Engineer: The target is a DUF1064 domain-containing protein, with this sequence: MRSKFRNKKVELDGHKFDSQAEAKHYWFTLKPQVEAGEITQLELQPRIRCEINGYKICDYLADFRYIDKNTDGRNGAKGCTVIEDVKGYKTDVYRLKKKLVEALYLGSKIVEISPTQYRLMTLPEK

The starting minibinder is: MSEEEKEELEEERWELYVVLYIFVRRLVKALKEAGGGNSKFSKILERIFNIIMMSVYYFLEILVSQ

The predicted pose of the binder on its target:
Amino acid sequence: MRSKFRNKKVELDGHKFDSQAEAKHYWFTLKPQVEAGEITQLELQPRIRCEINGYKICDYLADFRYIDKNTDGRNGAKGCTVIEDVKGYKTDVYRLKKKLVEALYLGSKIVEISPTQYRLMTLPEK
Amino acid sequence: MSEEEKEELEEERWELYVVLYIFVRRLVKALKEAGGGNSKFSKILERIFNIIMMSVYYFLEILVSQ
Repeated sequence: MRSKFRNKKVELDGHKFDSQAEAKHYWFTLKPQVEAGEITQLELQPRIRCEINGYKICDYLADFRYIDKNTDGRNGAKGCTVIEDVKGYKTDVYRLKKKLVEALYLGSKIVEISPTQYRLMTLPEK
Repeated sequence: MSEEEKEELEEERWELYVVLYIFVRRLVKALKEAGGGNSKFSKILERIFNIIMMSVYYFLEILVSQ
């Protein structure tokens, strides 16, 4: 099965992205917030383990994870962990995993990013 | 223009973009709070914010490239 994004490989700041939309989101939206100190601990392609009572249920594979210093978590903690996915289509498995992560990690939230918002933007050449 | 000059201009453009991004982002946050947490209003503001920041990025590219 060929990747939908095989016709253009994107690498920025030493990181390889699976799609133009993921790379554009990093470059135009996340990177300026990291550089200004608005978000911290940015991770690319994190694997989030979901366990109940010591038993592994699944892994949730996200596009980005970071701490947003200006948003409180659902547990009342200062600084919300934000998990982001650049998604055009959502399966039932994805929806179940999302609910599981949100129930297990009350200090976090999952934000879904539409790839269409970046359609007209151009990444820098390098 | 030399490659060094191009890199300096791109750094300047990027620094301006970051400053403007954070400034406008904070204004949008304040407007969302003034709207009392209305989810439809907040989504509209995020859409407008993205359009503004795309326009800012391209405008700065034109200015720096001259």

Analyst: Every structure and every verdict on binding here comes from computation, not from measurement.

Engineer: What does Y21R, in the binder's first helix, do?

Analyst: The design scores below the starting sequence. It trades an aromatic ring for a flexible, positively charged side chain, but neither version has a reliable predicted pose, so no contacts can explain the drop. The start remains the parent sequence, the one the next swap is made on.

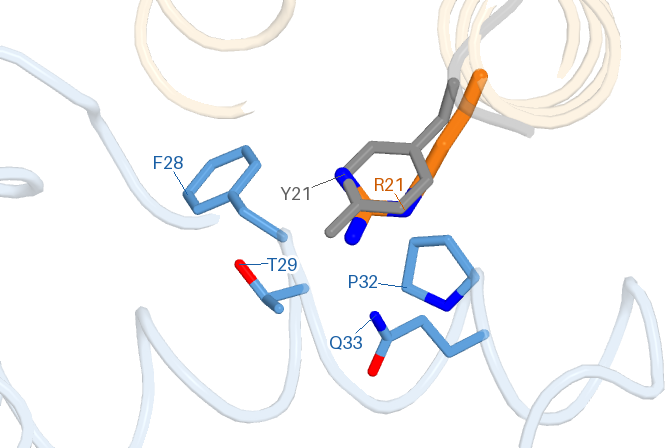
Y21R near target Phe28, Thr29, Pro32 and Gln33, with the old side chain gray, the new one orange and the target's residues blue. Dashes in these pictures mark polar contacts in a single prediction; the text counts only contacts that most of the models share.

Engineer: And Y17S, one turn earlier on that helix?

Analyst: That is expected to be a weaker binder. Serine keeps a hydroxyl and gives up the ring, but with the binder's placement uncertain both before and after, I can't tie the result to a contact. Tyr17 stays.

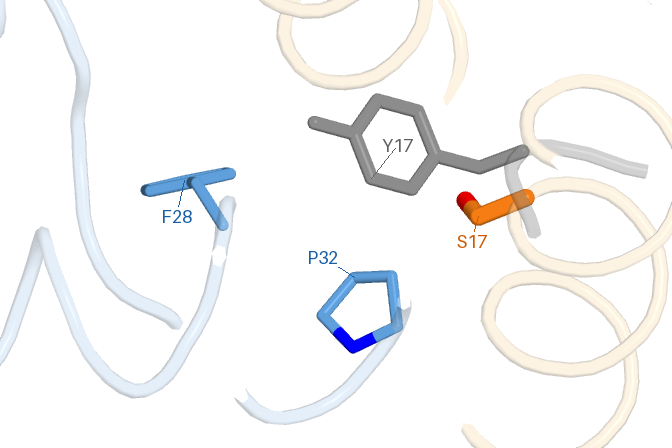
Y17S with target Phe28 and Pro32.

Engineer: How does W14Y fare, also in the first helix?

Analyst: The modelled interaction gets much stronger, and this becomes the parent sequence. With Trp14 the binder had no dependable placement. Now it has one, in which Tyr14 lies against the target's Trp27 and hydrogen bonds to that residue's backbone. Tyrosine is slimmer than tryptophan and has a hydroxyl at its tip, so it probably fits the site while reaching a polar partner that the bulkier ring could not use.

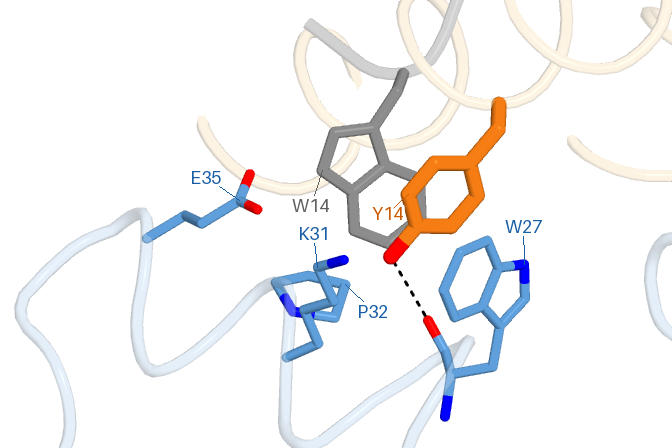
W14Y with target Trp27, Lys31, Pro32 and Glu35.

Engineer: What about N50R, in the second helix?

Analyst: It scores about level with the parent sequence and isn't kept. The binder's Asn50 only grazes target Gln117, and arginine does no more, so the extra length and charge find no partner. Elsewhere, binder Tyr57 loses a hydrogen bond to target Thr122, at no evident cost.

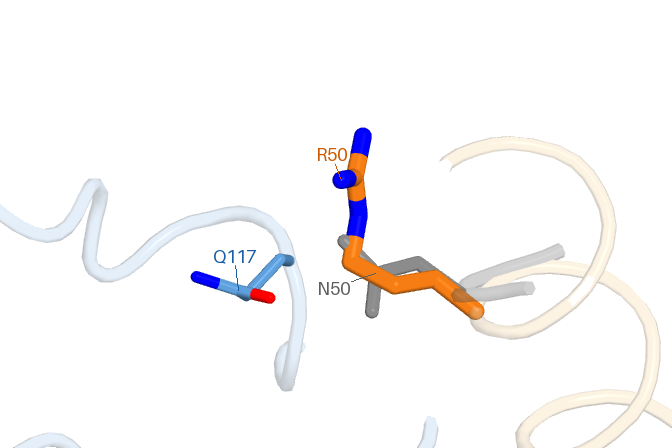
N50R beside target Gln117.

Engineer: What happens with Y14F?

Analyst: It is expected to reduce affinity sharply. Where the binder's Tyr14 packed on target Trp27 and bonded to its backbone, the phenylalanine version can no longer be placed with confidence. The two side chains differ only by the hydroxyl, which suggests that this hydrogen bond helps anchor the whole binder. We keep Tyr14.

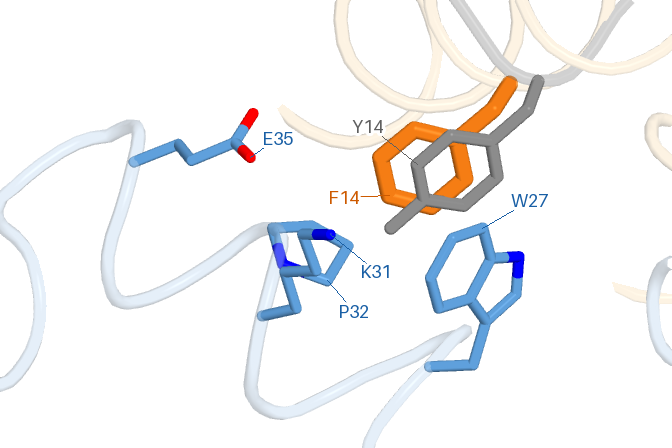
Y14F with target Trp27, Lys31, Pro32 and Glu35.

Engineer: And E3Y, near the start of the first helix?

Analyst: Predicted affinity is essentially unchanged. Neither glutamate nor tyrosine holds a consistent contact with the target from there, so the new ring has nothing to settle against. Binder Ile22 picks up some packing on target Glu35, without a benefit, and the parent sequence stands.

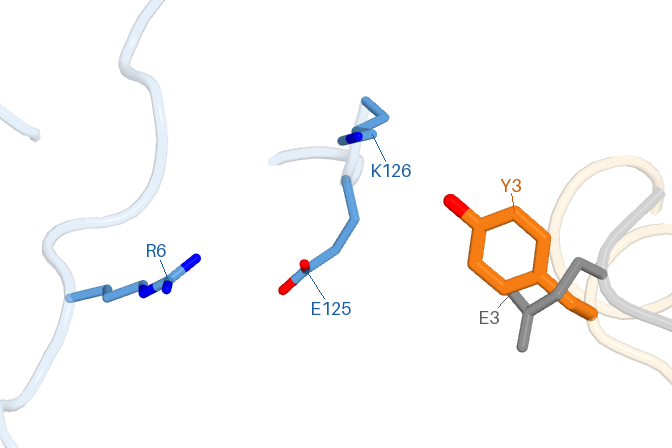
E3Y shown with target Arg6, Glu125 and Lys126.

Engineer: What does Y17D do?

Analyst: The design scores far below the parent sequence and is dropped. In the parent, binder Tyr17 rests on target Phe28 and hydrogen bonds to its backbone. With aspartate, the model finds no convincing pose. A short, negatively charged side chain is probably unable either to cover that aromatic ring or to reach the backbone.

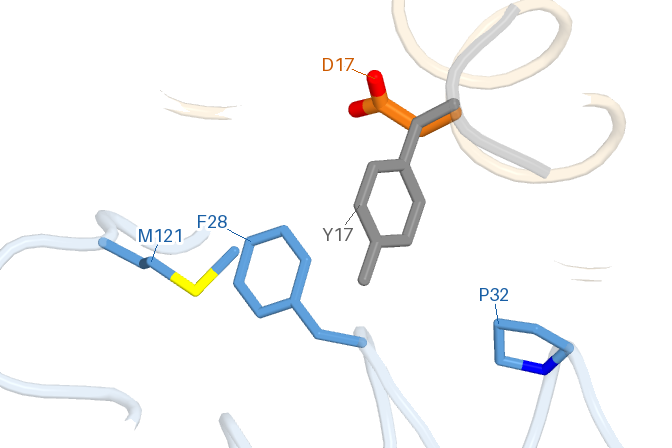
Y17D, laid onto the earlier design's pose, with target Phe28, Pro32 and Met121.

Engineer: How about I22M, further along the first helix?

Analyst: The modelled interaction gets weaker, so Ile22 stays. Isoleucine packs on target Ala36, and the longer methionine reaches Glu35 as well. Binder Met54 also gains packing on target Leu120, while binder Tyr57 loses a hydrogen bond to Thr122. That loss came with N50R too and did no apparent harm, so the contacts don't readily explain the decline. Touching more of the target is no guarantee of a better prediction.

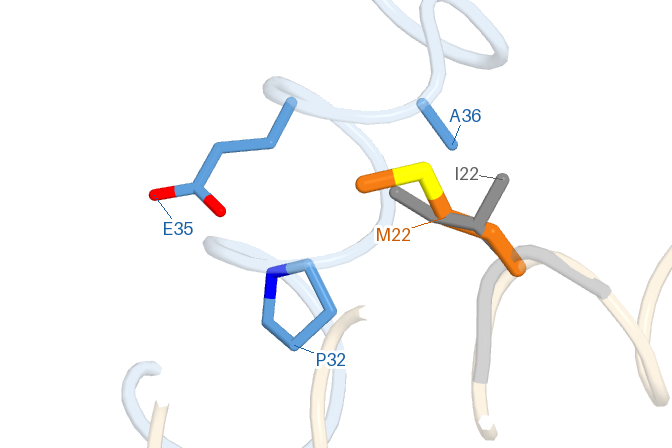
I22M with target Pro32, Glu35 and Ala36.

Engineer: What comes of Y57R, in the second helix?

Analyst: This one is expected to be a weaker binder and isn't carried forward. Binder Tyr57 packs on target Phe28 and Met121, and hydrogen bonds to both the backbone and the side chain of Thr122. Arginine keeps the packing and the backbone bond but not the side-chain bond, and the neighbouring binder Tyr58 loses its bond to the backbone of target Leu120. My inference is that a broad aromatic ring suits this greasy patch better than a flexible, charged chain.

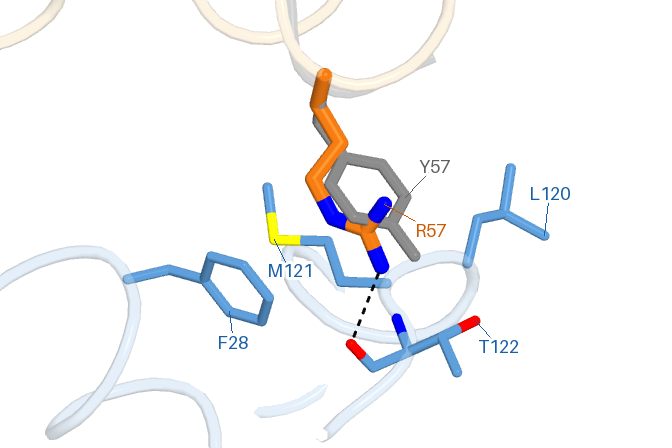
Y57R with target Phe28, Leu120, Met121 and Thr122.

Engineer: And K6R, early in the first helix?

Analyst: The design scores much the same as the parent sequence, which we retain. The swap preserves the positive charge, and neither side chain makes lasting contact with the target, so arginine's extra hydrogen-bonding capacity goes unused.

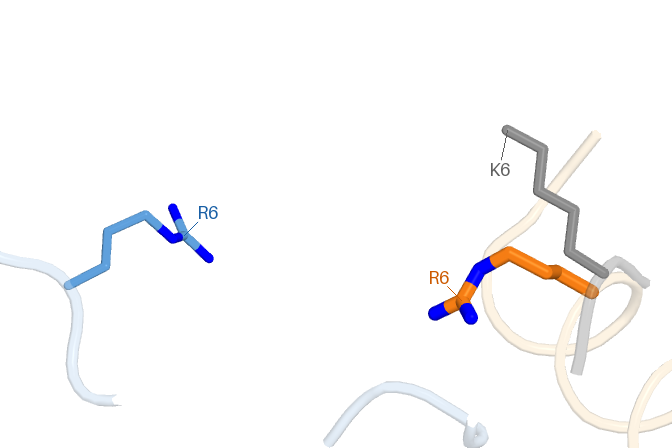
K6R in the binder, shown with the target's Arg6.

Engineer: What does Y14E give?

Analyst: The modelled interaction gets much weaker, and the swap is discarded. The pose in which binder Tyr14 engaged target Trp27 gives way to an uncertain placement. Glutamate is polar, but it has no ring and normally cannot donate a hydrogen bond to a backbone carbonyl. Taken with tryptophan and phenylalanine, this suggests the site needs tyrosine's ring and hydroxyl together.

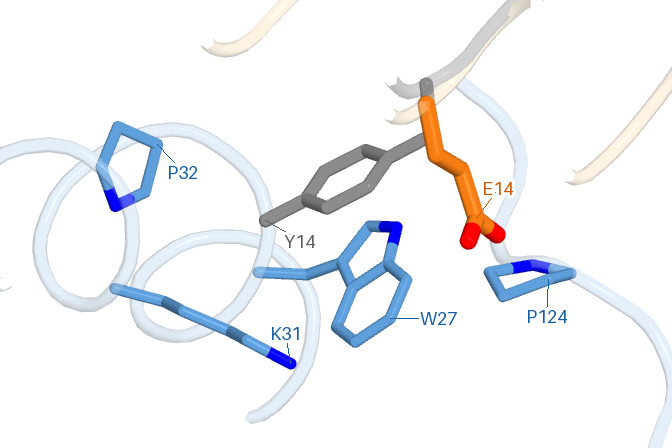
Y14E, laid onto the earlier design's pose, with target Trp27, Lys31, Pro32 and Pro124.

Engineer: How does I22A turn out?

Analyst: It is expected to bind about as well as the parent sequence, and it isn't adopted. Alanine only brushes target Ala36, which isoleucine packed against. Binder Tyr17 gains packing on target Pro32, and binder Tyr57 again loses a hydrogen bond to Thr122. Since trimming the side chain costs so little, the Ala36 contact seems a minor part of the interface.

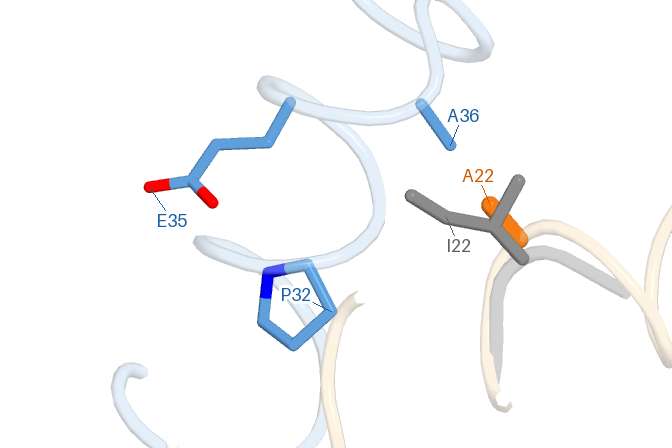
I22A with target Pro32, Glu35 and Ala36.

Engineer: What about K6F?

Analyst: The modelled interaction holds about steady, so Lys6 stays. Phenylalanine, like the lysine it replaces, finds no stable partner on the target. Binder Val18 gains packing on target Pro32, to no clear effect. Charged and aromatic residues doing equally well is what you would expect of a position outside the interface.

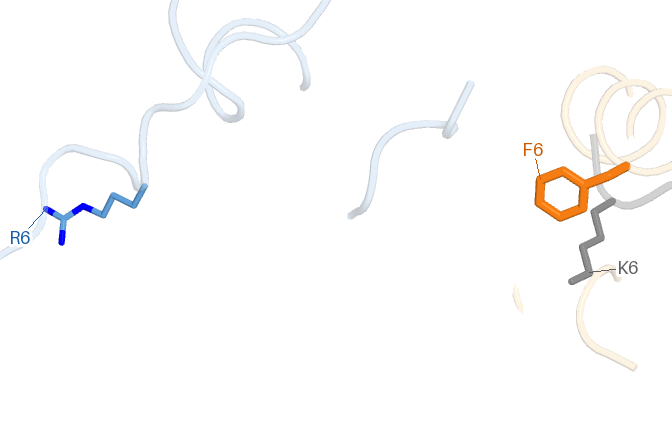
K6F in the binder, shown with the target's Arg6.

Engineer: And Y21Q?

Analyst: It scores on a par with the parent sequence and isn't kept. Binder Tyr21 packs on target Pro32 and Gln33 and hydrogen bonds to Gln33. Glutamine still covers Pro32, but bonds to the backbone of Phe28 instead. Around it, binder Tyr14, Tyr17 and Val18 gain packing on target Phe28, Met121 and Pro32 respectively, while binder Tyr58 loses its packing and backbone bond with Leu120. The gains and losses may simply cancel, and the ring at position 21 appears dispensable.

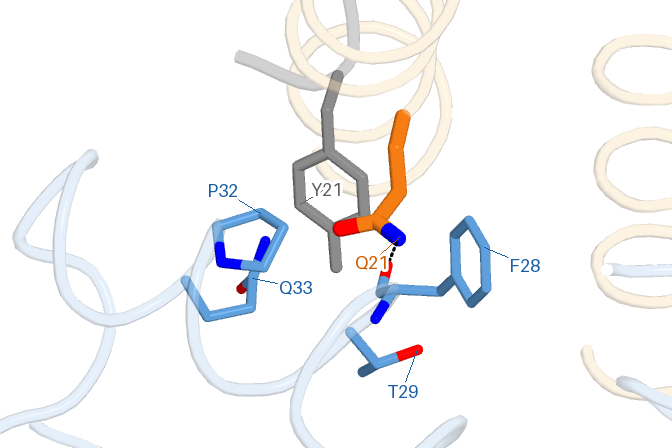
Y21Q with target Phe28, Thr29, Pro32 and Gln33.

Engineer: What is the effect of Y17R?

Analyst: A large drop in affinity is expected, and we stay with Tyr17. The binder's tyrosine both packed on target Phe28 and bonded to its backbone, whereas the arginine design has no trustworthy pose. Arginine is long and can donate hydrogen bonds, so reach and polarity apparently aren't enough. The flat, uncharged ring probably matters.

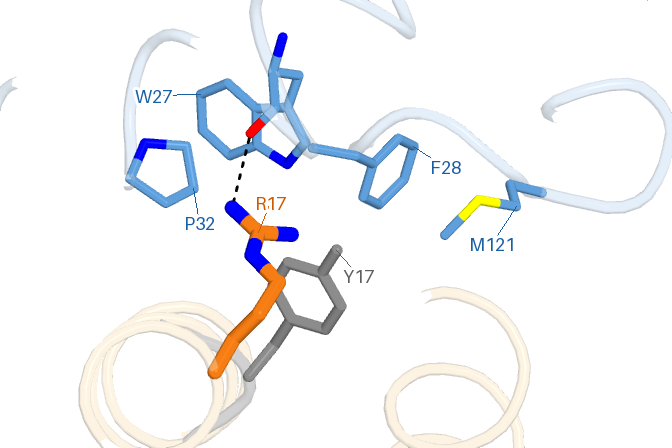
Y17R with target Trp27, Phe28, Pro32 and Met121.

Engineer: How does N50F do?

Analyst: It is expected to enhance affinity, and it becomes the new parent sequence, alongside Tyr14. Asparagine hardly reached target Gln117, but phenylalanine packs on both Gln117 and Tyr118, in a loop of the target. Binder Met54 gains packing on target Met121, though binder Tyr57 gives up hydrogen bonding to Thr122. As arginine brought nothing at position 50, the gain likely comes from a flat, nonpolar face against the loop, rather than from size alone.

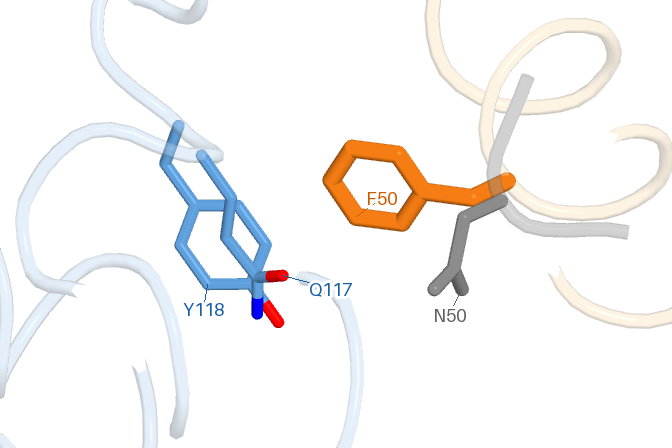
N50F with target Gln117 and Tyr118.

Engineer: And Y17E, on that sequence?

Analyst: This design is expected to be a far weaker binder and is set aside. Even with Phe50 in place, giving up binder Tyr17's packing and backbone bond at target Phe28 leaves the binder without a well-defined position. Glutamate's extra length over aspartate doesn't help. Serine and charged residues of both signs have all fared worse here, which points to the loss of the tyrosine itself more than to any particular charge.

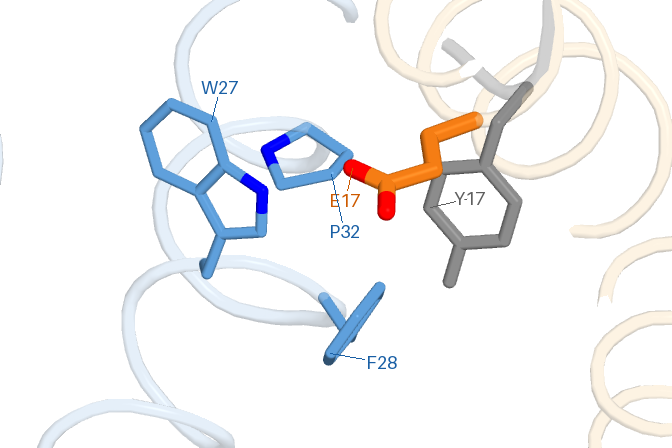
Y17E, laid onto the earlier design's pose, with target Trp27, Phe28 and Pro32.

Engineer: What happens with Y57W?

Analyst: The design scores above the parent sequence and takes its place. By this stage, binder Tyr57 only packs on target Phe28 and Met121. Tryptophan keeps those contacts, extends to Pro124 and hydrogen bonds to the backbone of Thr122. Binder Glu10 also comes to rest on Pro124, and binder Phe50 and Tyr58 on Met121. The larger ring system plausibly fills this hydrophobic patch more completely, which fits with arginine's poorer showing.

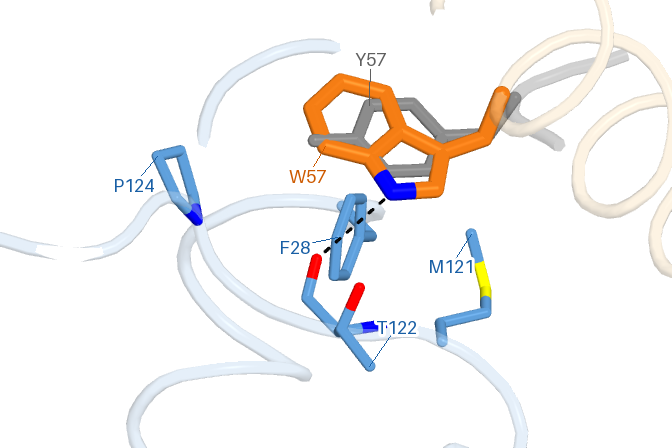
Y57W with target Phe28, Met121, Thr122 and Pro124.

Engineer: What about Y58I, next door in the second helix?

Analyst: Expected affinity hardly moves, and Tyr58 is retained. The binder's tyrosine packs on target Leu120 and Met121 and hydrogen bonds to the backbones of Leu120 and Thr122, while isoleucine just skims Leu120. Binder Tyr17 gains packing on Met121 as binder Phe50 loses it. The contacts don't explain why giving up so much costs so little, and they caution against assuming that every modelled hydrogen bond is essential.

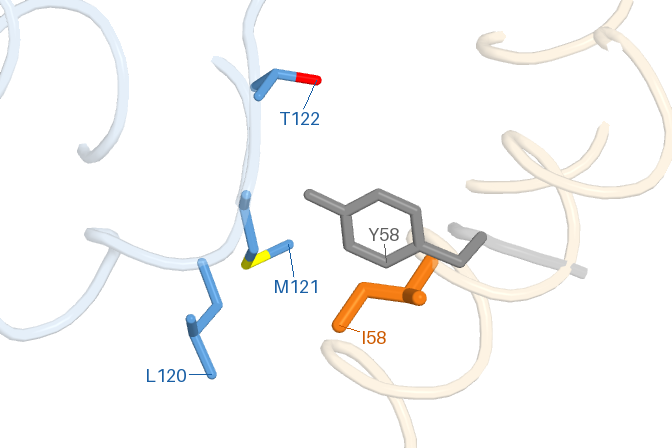
Y58I with target Leu120, Met121 and Thr122.

Engineer: Which design comes out best overall?

Analyst: The one carrying W14Y/N50F/Y57W. It is expected to be a much stronger binder than the start, and its interface is predicted with confidence. Its sequence is: MSEEEKEELEEERYELYVVLYIFVRRLVKALKEAGGGNSKFSKILERIFFIIMMSVWYFLEILVSQ

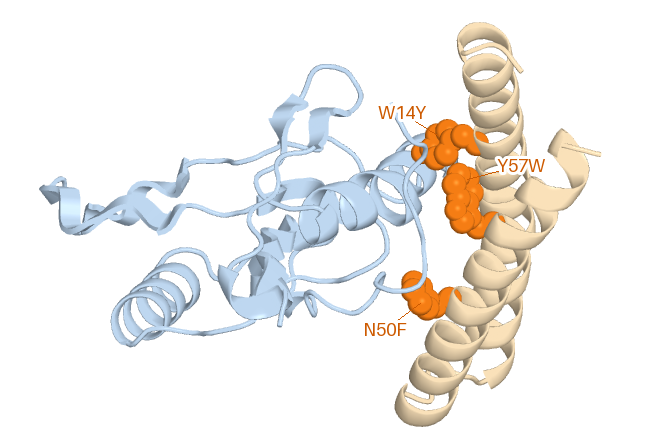
The whole final complex, with the target pale blue, the binder pale orange and the side chains that differ from the start as orange spheres.

Engineer: So what does this target want from a binder?

Analyst: The predictions favor aromatic side chains on two helices. On the binder's first helix, they favor tyrosine at 14 and 17, packing on target Trp27 and Phe28 and hydrogen bonding to their backbones. On the second, they favor phenylalanine at 50, against target Gln117, Tyr118 and Met121, and tryptophan at 57, spanning Phe28, Met121 and Pro124 while bonding to the backbone of Thr122.

Around that core, binder Val18 packs on target Pro32 and Glu35, Met54 on Leu120 and Met121, and Glu10 on Pro124, while binder Arg25 and Lys29 form salt bridges with target Glu38. None of these was swapped, so their importance is untested. There is more freedom elsewhere: position 21 tolerates glutamine, 22 alanine and 58 isoleucine, and the swaps at 3 and 6 make little difference.

The predictions argue most strongly against replacing Tyr14, even with phenylalanine, and against putting a charged residue in place of Tyr17. They also disfavor arginine at 57 and methionine at 22 and, on less certain evidence from the starting sequence, serine at 17 and arginine at 21.